Residue replacements in a minibinder against a YdeI/OmpD-like protein

The target is the bacteriocin resistance YdeI/OmpD-like protein from the Bacteroidota/Chlorobiota group.

Target sequence: MKKIVDNQELELIYKSGNGAWTYHLVIPNTADIDGTWGSLKVSGLIDDYELKEMNLAPRKEEDKIISINQEIRNAIGKTGGDKVTVTLYLHTHDRIHKNSEIFQCFEDASVLDSFKSLHKDQQNEILNDITSKKTEAKQIEQVNHHINQLLKQNS

Starting binder sequence: MKFKSKKELVEYVRKKGSELAADAVEEAIKDPPDGIIPGPALDDDETLDGYITKKGDNYSYTFKKKQ

Folding the sequences together gives this model.
Amino acid sequence: MKKIVDNQELELIYKSGNGAWTYHLVIPNTADIDGTWGSLKVSGLIDDYELKEMNLAPRKEEDKIISINQEIRNAIGKTGGDKVTVTLYLHTHDRIHKNSEIFQCFEDASVLDSFKSLHKDQQNEILNDITSKKTEAKQIEQVNHHINQLLKQNS
Amino acid sequence: MKFKSKKELVEYVRKKGSELAADAVEEAIKDPPDGIIPGPALDDDETLDGYITKKGDNYSYTFKKKQ
């Protein structure tokens, strides 16, 4: 992981009509980071609240943003217009290396139980098919492929 | 919701969510495989995860609670 914000004061922004980003932080010096939705994750601290694997929303040629939802705002006792102290690490890898990341994708798609019901050899083939891809884009493609296959079995 | 084109899907996301959500979805579906593609929440609370399902030229957008 790479530190991209080091104990920096940022403003918590409120913008009505902005959907999931009605409350958000603009993360400085991130305009050049490339990715699609779900491919850019950050972890760290906002005040004394731990941020774990938050989505860094992709924006073309603009500094990226993270959504600060109600749970976070309540925990830190702050809202739009308030200043927060932020430290963030960008998850810099990578390709998916851990089976737990794949299991989370399957859980999010409601196919983890279906996957676990497969014979161990089939489970290992699926995991190896995903982890062997050289790019995250190829890995995501294979994750989606296998989710689709498991959905067919699950219905 | 089911949509017969990328354009219909993106416009739905723009209207129900935001311009930013629409841009994120448009990028995610630029050259998608069939299956499920992650997408943003469309509600202000960000309490739901969004998912795009693609079968050929047909798209849908669904939501599940985070956790």

All structures and effects on binding described here are computed, so they are plausible estimates rather than measurements.

Variant 1. Ala24Leu enlarges a residue in the binder's second helix that only grazes target Trp37 and Pro58. Predicted binding is reduced relative to the starting design, which is the template until a variant improves on it. No reliable bound arrangement emerges, possibly because this template does not readily accommodate the extra bulk.

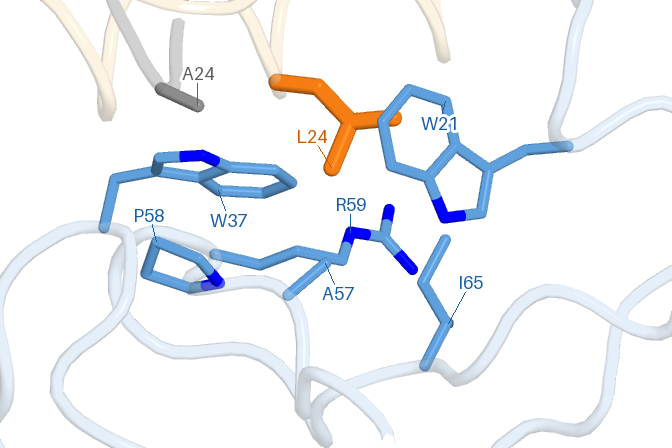
Ala24Leu with target Trp21, Trp37 and Pro58, showing the old side chain in gray, the new one in orange and target residues in blue. Each close-up shows one of several predicted models, with close polar atoms joined by dashes; the description keeps to bonds found in a majority of the models.

Variant 2. Lys64Ile puts a branched hydrocarbon in the binder's fourth strand, where lysine has no consistent contact with the target. The replacement reduces predicted binding and leaves the binder's placement uncertain. The lysine's contacts offer no explanation.

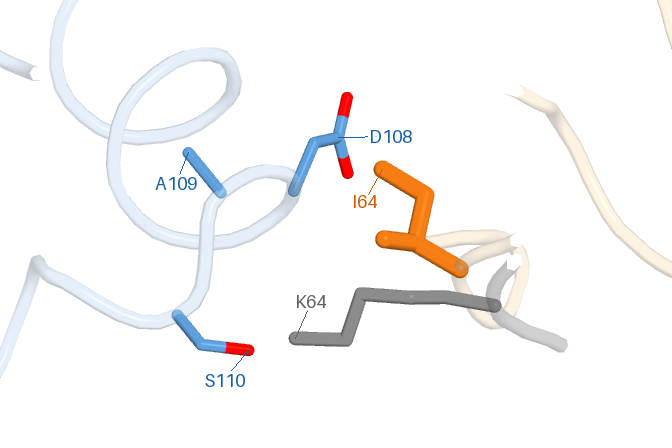
Lys64Ile, superimposed on the template's pose, with target Asp108, Ala109 and Ser110.

Variant 3. Pro40Met replaces a binder loop proline that rests against target Trp21 and Trp37. Predicted binding is reduced, and the complex is too uncertain to assign new contacts. Methionine is also nonpolar, so the loss may reflect the proline ring's compact shape and its restraint of the backbone.

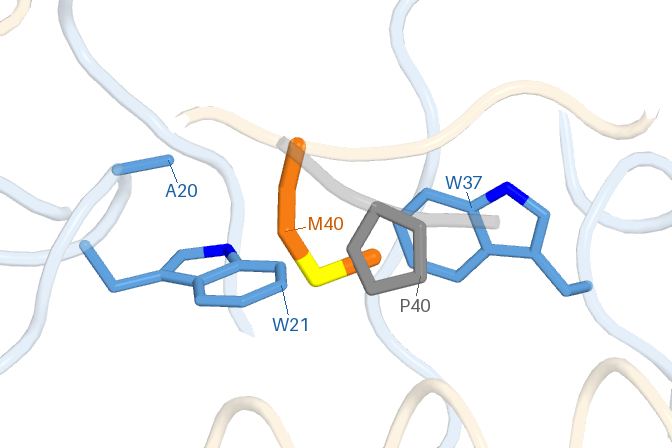
Pro40Met with target Ala20, Trp21 and Trp37.

Variant 4. Ile36Gly removes a side chain in the binder's second strand that has no lasting target contact. The result is reduced predicted binding, without a well-defined complex. Isoleucine favors strands whereas glycine makes them flexible, so the binder's own fold may suffer.

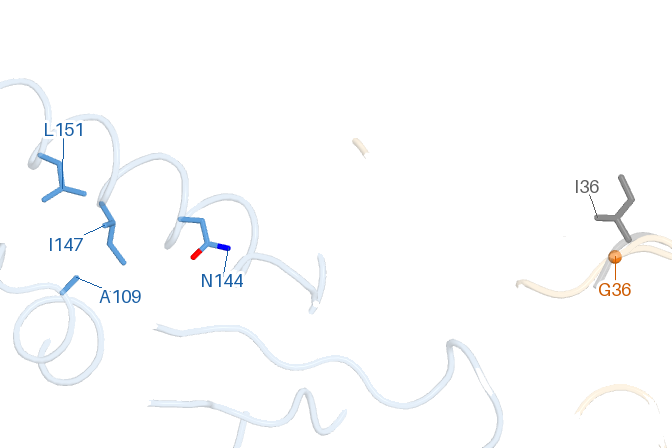
Ile36Gly with target Ala109, Asn144, Ile147 and Leu151.

Variant 5. Asp45Leu exchanges charge for hydrocarbon at a binder loop position that lightly touches target Asn69 and Gln70. Predicted binding is reduced, and the binder cannot be placed with confidence. Leucine probably suits these polar neighbors poorly, since its side chain cannot form hydrogen bonds.

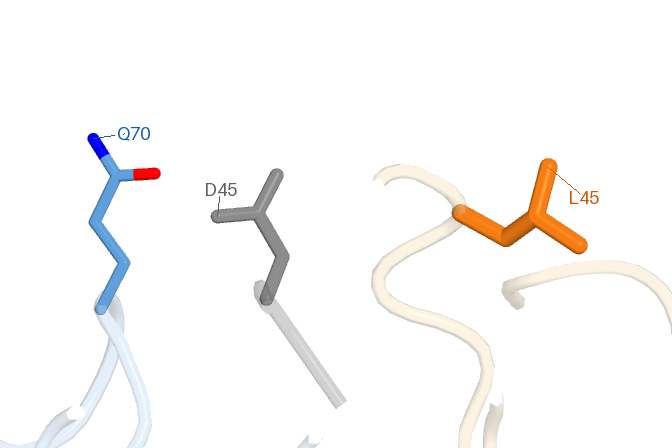
Asp45Leu, superimposed on the template's pose, with target Gln70.

Variant 6. Ala21Ile enlarges a residue of the binder's second helix that lies against target Trp21. Predicted binding is essentially unchanged, and the template is kept. Isoleucine reaches target Asn18 as well as Trp21, and the binder shifts. Its Ser18 gains a hydrogen bond to target Asn18, while its Ala24 and Glu27 meet target Trp21 and Pro58, respectively. However, binder Gly39 and Asp43 lose their backbone hydrogen bonds to target Trp37 and Ala20, and binder Glu46 leaves that alanine. Gains along the helix appear to cancel losses along the strand and loop.

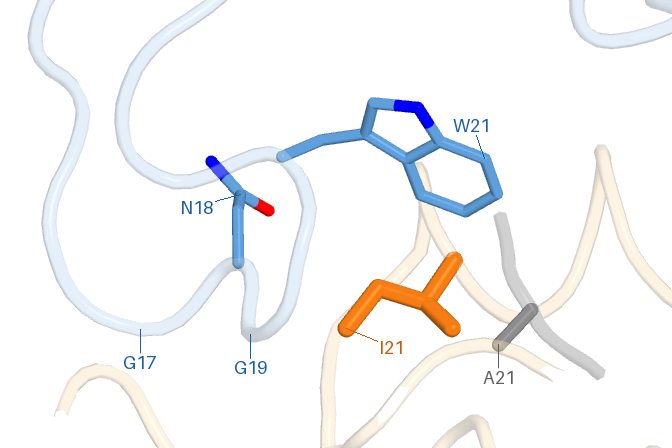
Ala21Ile with target Gly17, Asn18, Gly19 and Trp21.

Variant 7. Glu46Pro replaces a binder loop glutamate that contacts target Ala20 and Ser67 and hydrogen-bonds to the serine. Predicted binding is reduced, with no dependable model of the complex. Proline lacks the carboxylate and restricts the backbone, and either could be responsible.

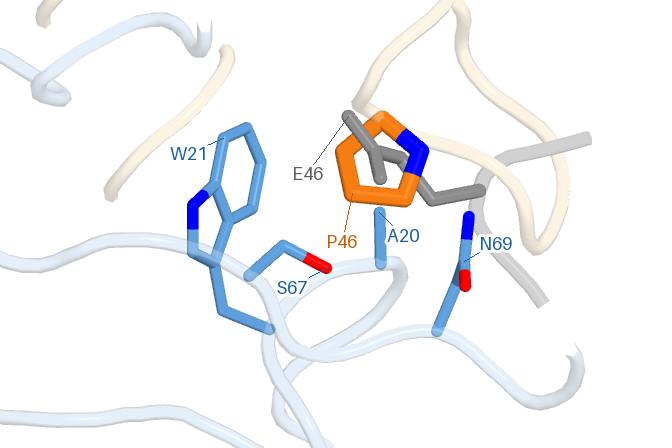
Glu46Pro with target Ala20, Trp21, Ser67 and Asn69.

Variant 8. Leu20Asp introduces a charge in the binder's second helix, where leucine nestles against target Trp21, Arg59 and Ile65. This reduces predicted binding and leaves the interface unresolved. Despite the nearby arginine, the patch probably needs nonpolar bulk, and stripping water from a carboxylate is costly.

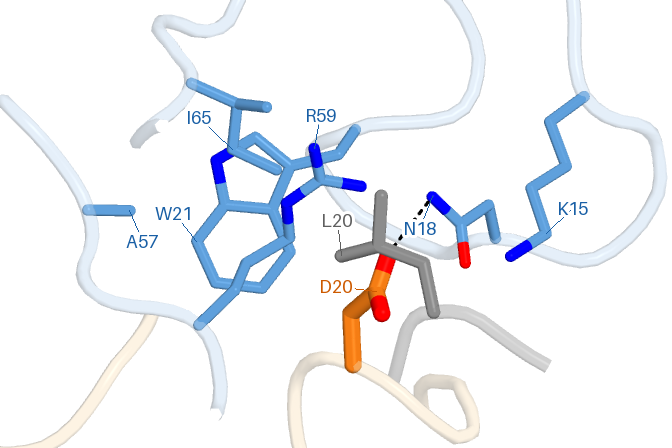
Leu20Asp with target residues including Trp21, Arg59 and Ile65.

Variant 9. Gly39Pro alters a residue in the binder's second strand whose backbone hydrogen-bonds to target Trp37. Predicted binding is greatly reduced, and no convincing complex forms in the model. Proline has no amide hydrogen and cannot adopt many of glycine's backbone angles, so it likely disrupts the bond or the shape that supports it.

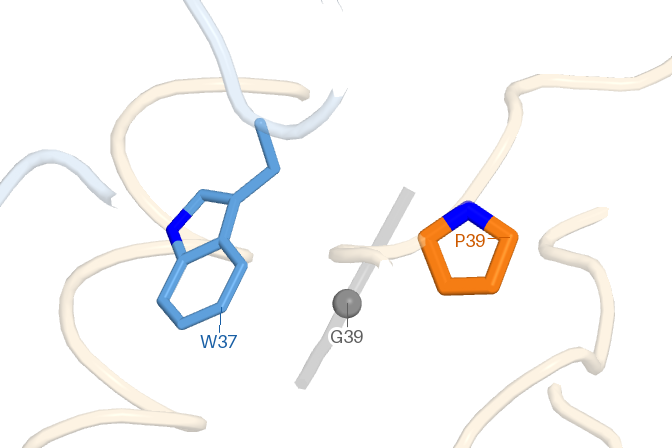
Gly39Pro with target Trp37.

Variant 10. Ala21Gly removes the binder methyl group that lies against target Trp21. Predicted binding is reduced, and the binder's position becomes uncertain. Since isoleucine is tolerated here, the site seems to need some nonpolar side chain, and glycine may also loosen the helix.

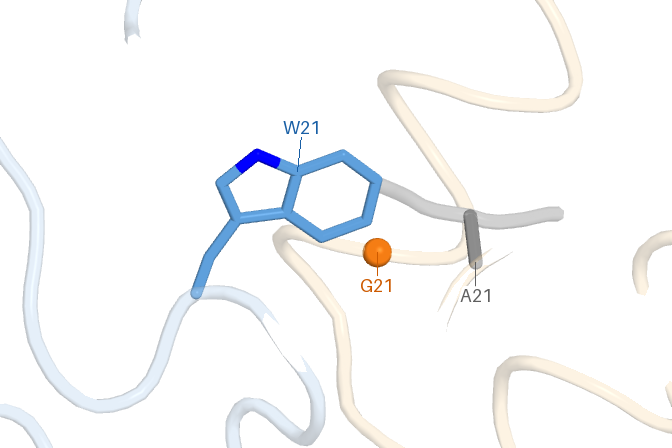
Ala21Gly with target Trp21.

Variant 11. Tyr51His puts a smaller, more polar ring in the binder's third strand, where tyrosine makes no persistent target contact. The variant shows reduced predicted binding and no trustworthy bound arrangement. Interface contacts do not account for this, though packing within the binder might.

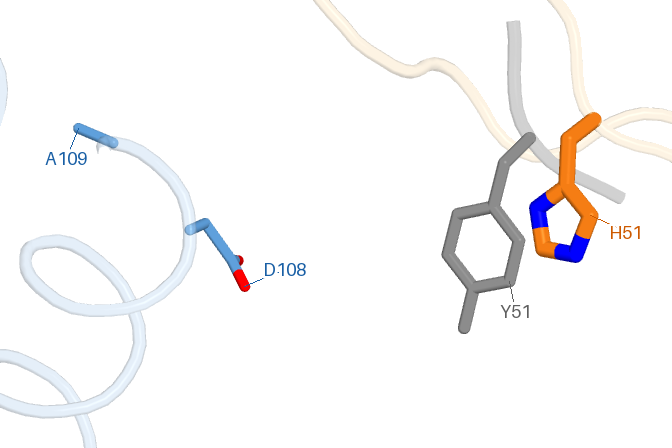
Tyr51His with target Asp108 and Ala109.

Variant 12. Glu46Asp shortens the acidic binder loop residue that touches target Ala20 and hydrogen-bonds to target Ser67. Predicted binding is improved, and this variant becomes the template. Aspartate keeps those contacts and adds a backbone hydrogen bond with target Asn69, although binder Pro40 loses contact with target Trp21. The shorter side chain may draw the loop closer while still reaching the serine.

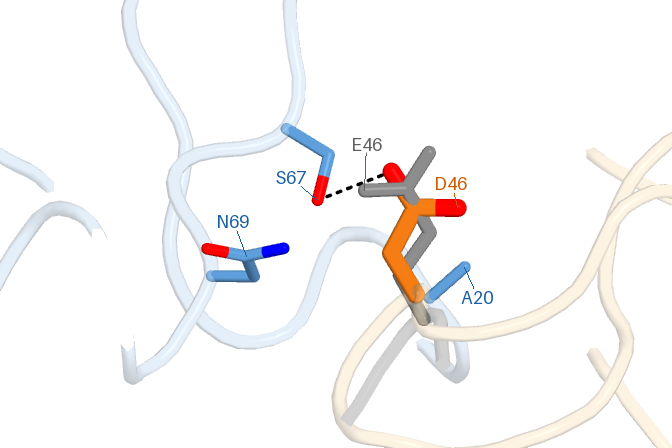
Glu46Asp with target Ala20, Ser67 and Asn69.

Variant 13. Ala41Pro places a second proline beside binder Pro40, at a loop position that only brushes target Ala20. The replacement improves predicted binding and joins Asp46 in the template. Binder Pro41 sits against target Ala20, Trp21 and Trp37, while binder Asp46 gives up its contact with that alanine. Proline rings pack well against aromatic rings, and a stiffer loop may also help.

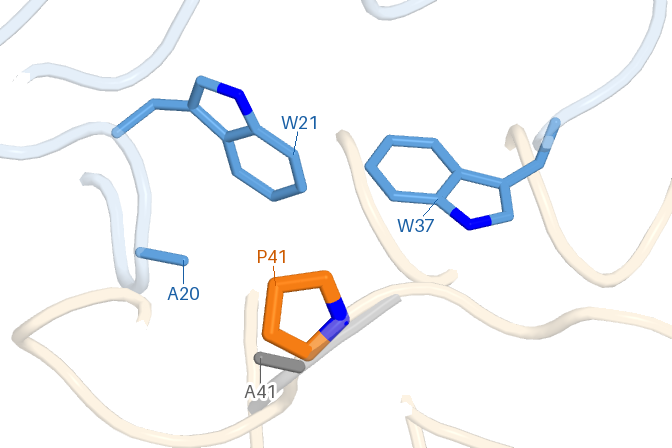
Ala41Pro with target Ala20, Trp21 and Trp37.

Variant 14. Ala28Ser adds a hydroxyl in the binder's second helix, where alanine has no regular contact with the target. Predicted binding is improved, so Ser28 is carried forward with Pro41 and Asp46. The serine just reaches target Thr36 and Trp37. A small polar group may suit this edge of the interface, but such faint contacts do not establish the cause.

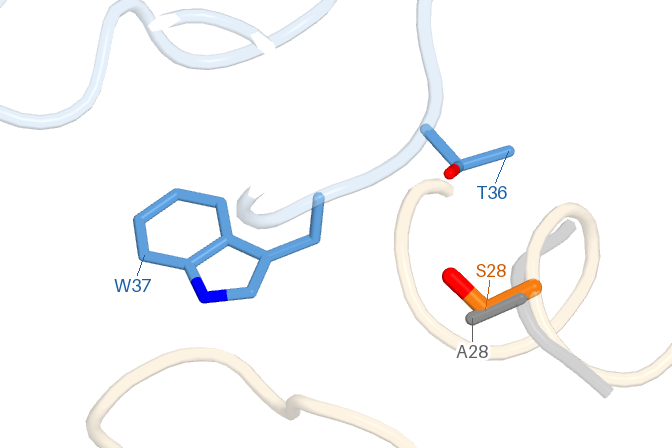
Ala28Ser with target Thr36 and Trp37.

Variant 15. Ala24Leu is now made in the template carrying Ser28, Pro41 and Asp46, where the alanine still only grazes target Trp37 and Pro58. Predicted binding is about unchanged, and alanine stays. Leucine fits against target Trp21, Trp37 and Pro58, and binder Glu27 gains a salt bridge to target Lys60, but binder Leu20 loses contact with target Arg59. The contrast with variant 1 suggests that a better-anchored binder can accommodate the bulk, though without net benefit.

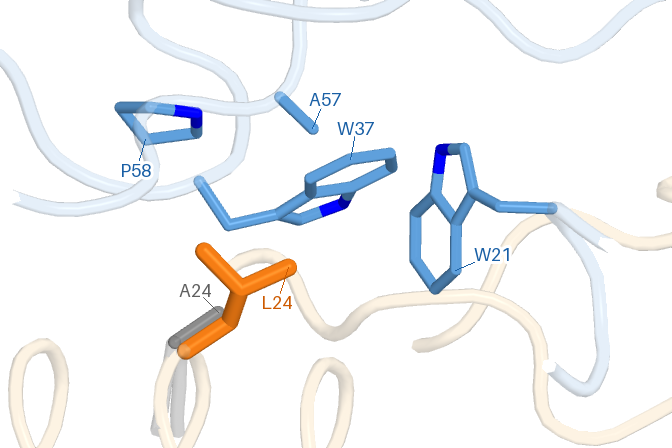
Ala24Leu with target Trp21, Trp37, Ala57 and Pro58.

Variant 16. Asp46Glu restores the binder's original glutamate where aspartate lies against target Ser67, hydrogen-bonds to it and makes a backbone hydrogen bond with target Asn69. Predicted binding is sharply reduced, so the template keeps aspartate. Of those contacts, glutamate retains only the hydrogen bond to the serine. Together with variant 12, this suggests that side-chain length matters here even when charge is preserved.

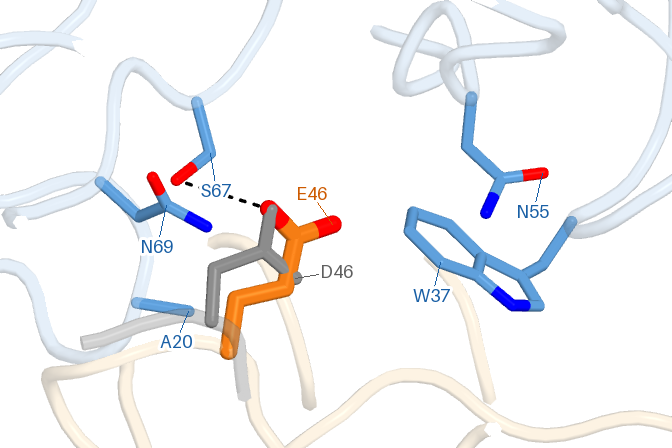
Asp46Glu with target residues including Ala20, Ser67 and Asn69.

The best design is variant 14, which combines Ala28Ser, Ala41Pro and Glu46Asp. Its predicted binding is greatly improved over the starting design, and its interface is modelled with confidence.

Final binder sequence: MKFKSKKELVEYVRKKGSELAADAVEESIKDPPDGIIPGPPLDDDDTLDGYITKKGDNYSYTFKKKQ

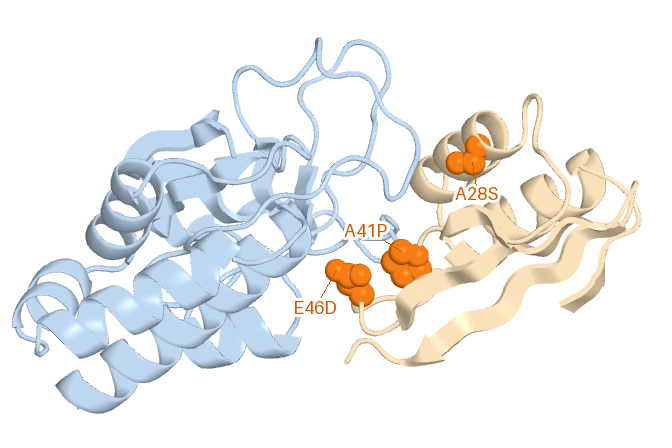
The final complex, with the target in pale blue, the binder in pale orange and the side chains that differ from the start as orange spheres.

The predictions favor a binder that covers the target's two interface tryptophans with nonpolar side chains. Binder Leu20 lies against target Trp21, Arg59 and Ile65, binder Pro40 meets target Trp37, and binder Pro41 spans target Ala20, Trp21 and Trp37. Backbone hydrogen bonds accompany this packing, from binder Gly39 to target Trp37 and from binder Asp43 to target Ala20.

Against the neighboring polar surface, the predictions favor short acidic residues. Binder Asp46 engages target Ser67 and Asn69. In the final model, binder Asp45 rests against target Asn69 and Gln70, hydrogen-bonds to the backbone of that glutamine and forms a salt bridge with target Arg73. Along the binder's second helix, serine is preferred to alanine at position 28, while alanine suffices at 21 and 24, where the larger residues tried bring no net gain.

The binder changes that the predictions disfavor most are proline at 39 and, in the final design, glutamate at 46. They also argue against aspartate at 20, glycine at 21, methionine at 40, leucine at 45 and proline at 46. Binder Ile36, Tyr51 and Lys64 appear worth keeping too, since the one replacement tried at each reduces predicted binding even though none has a consistent contact with the target.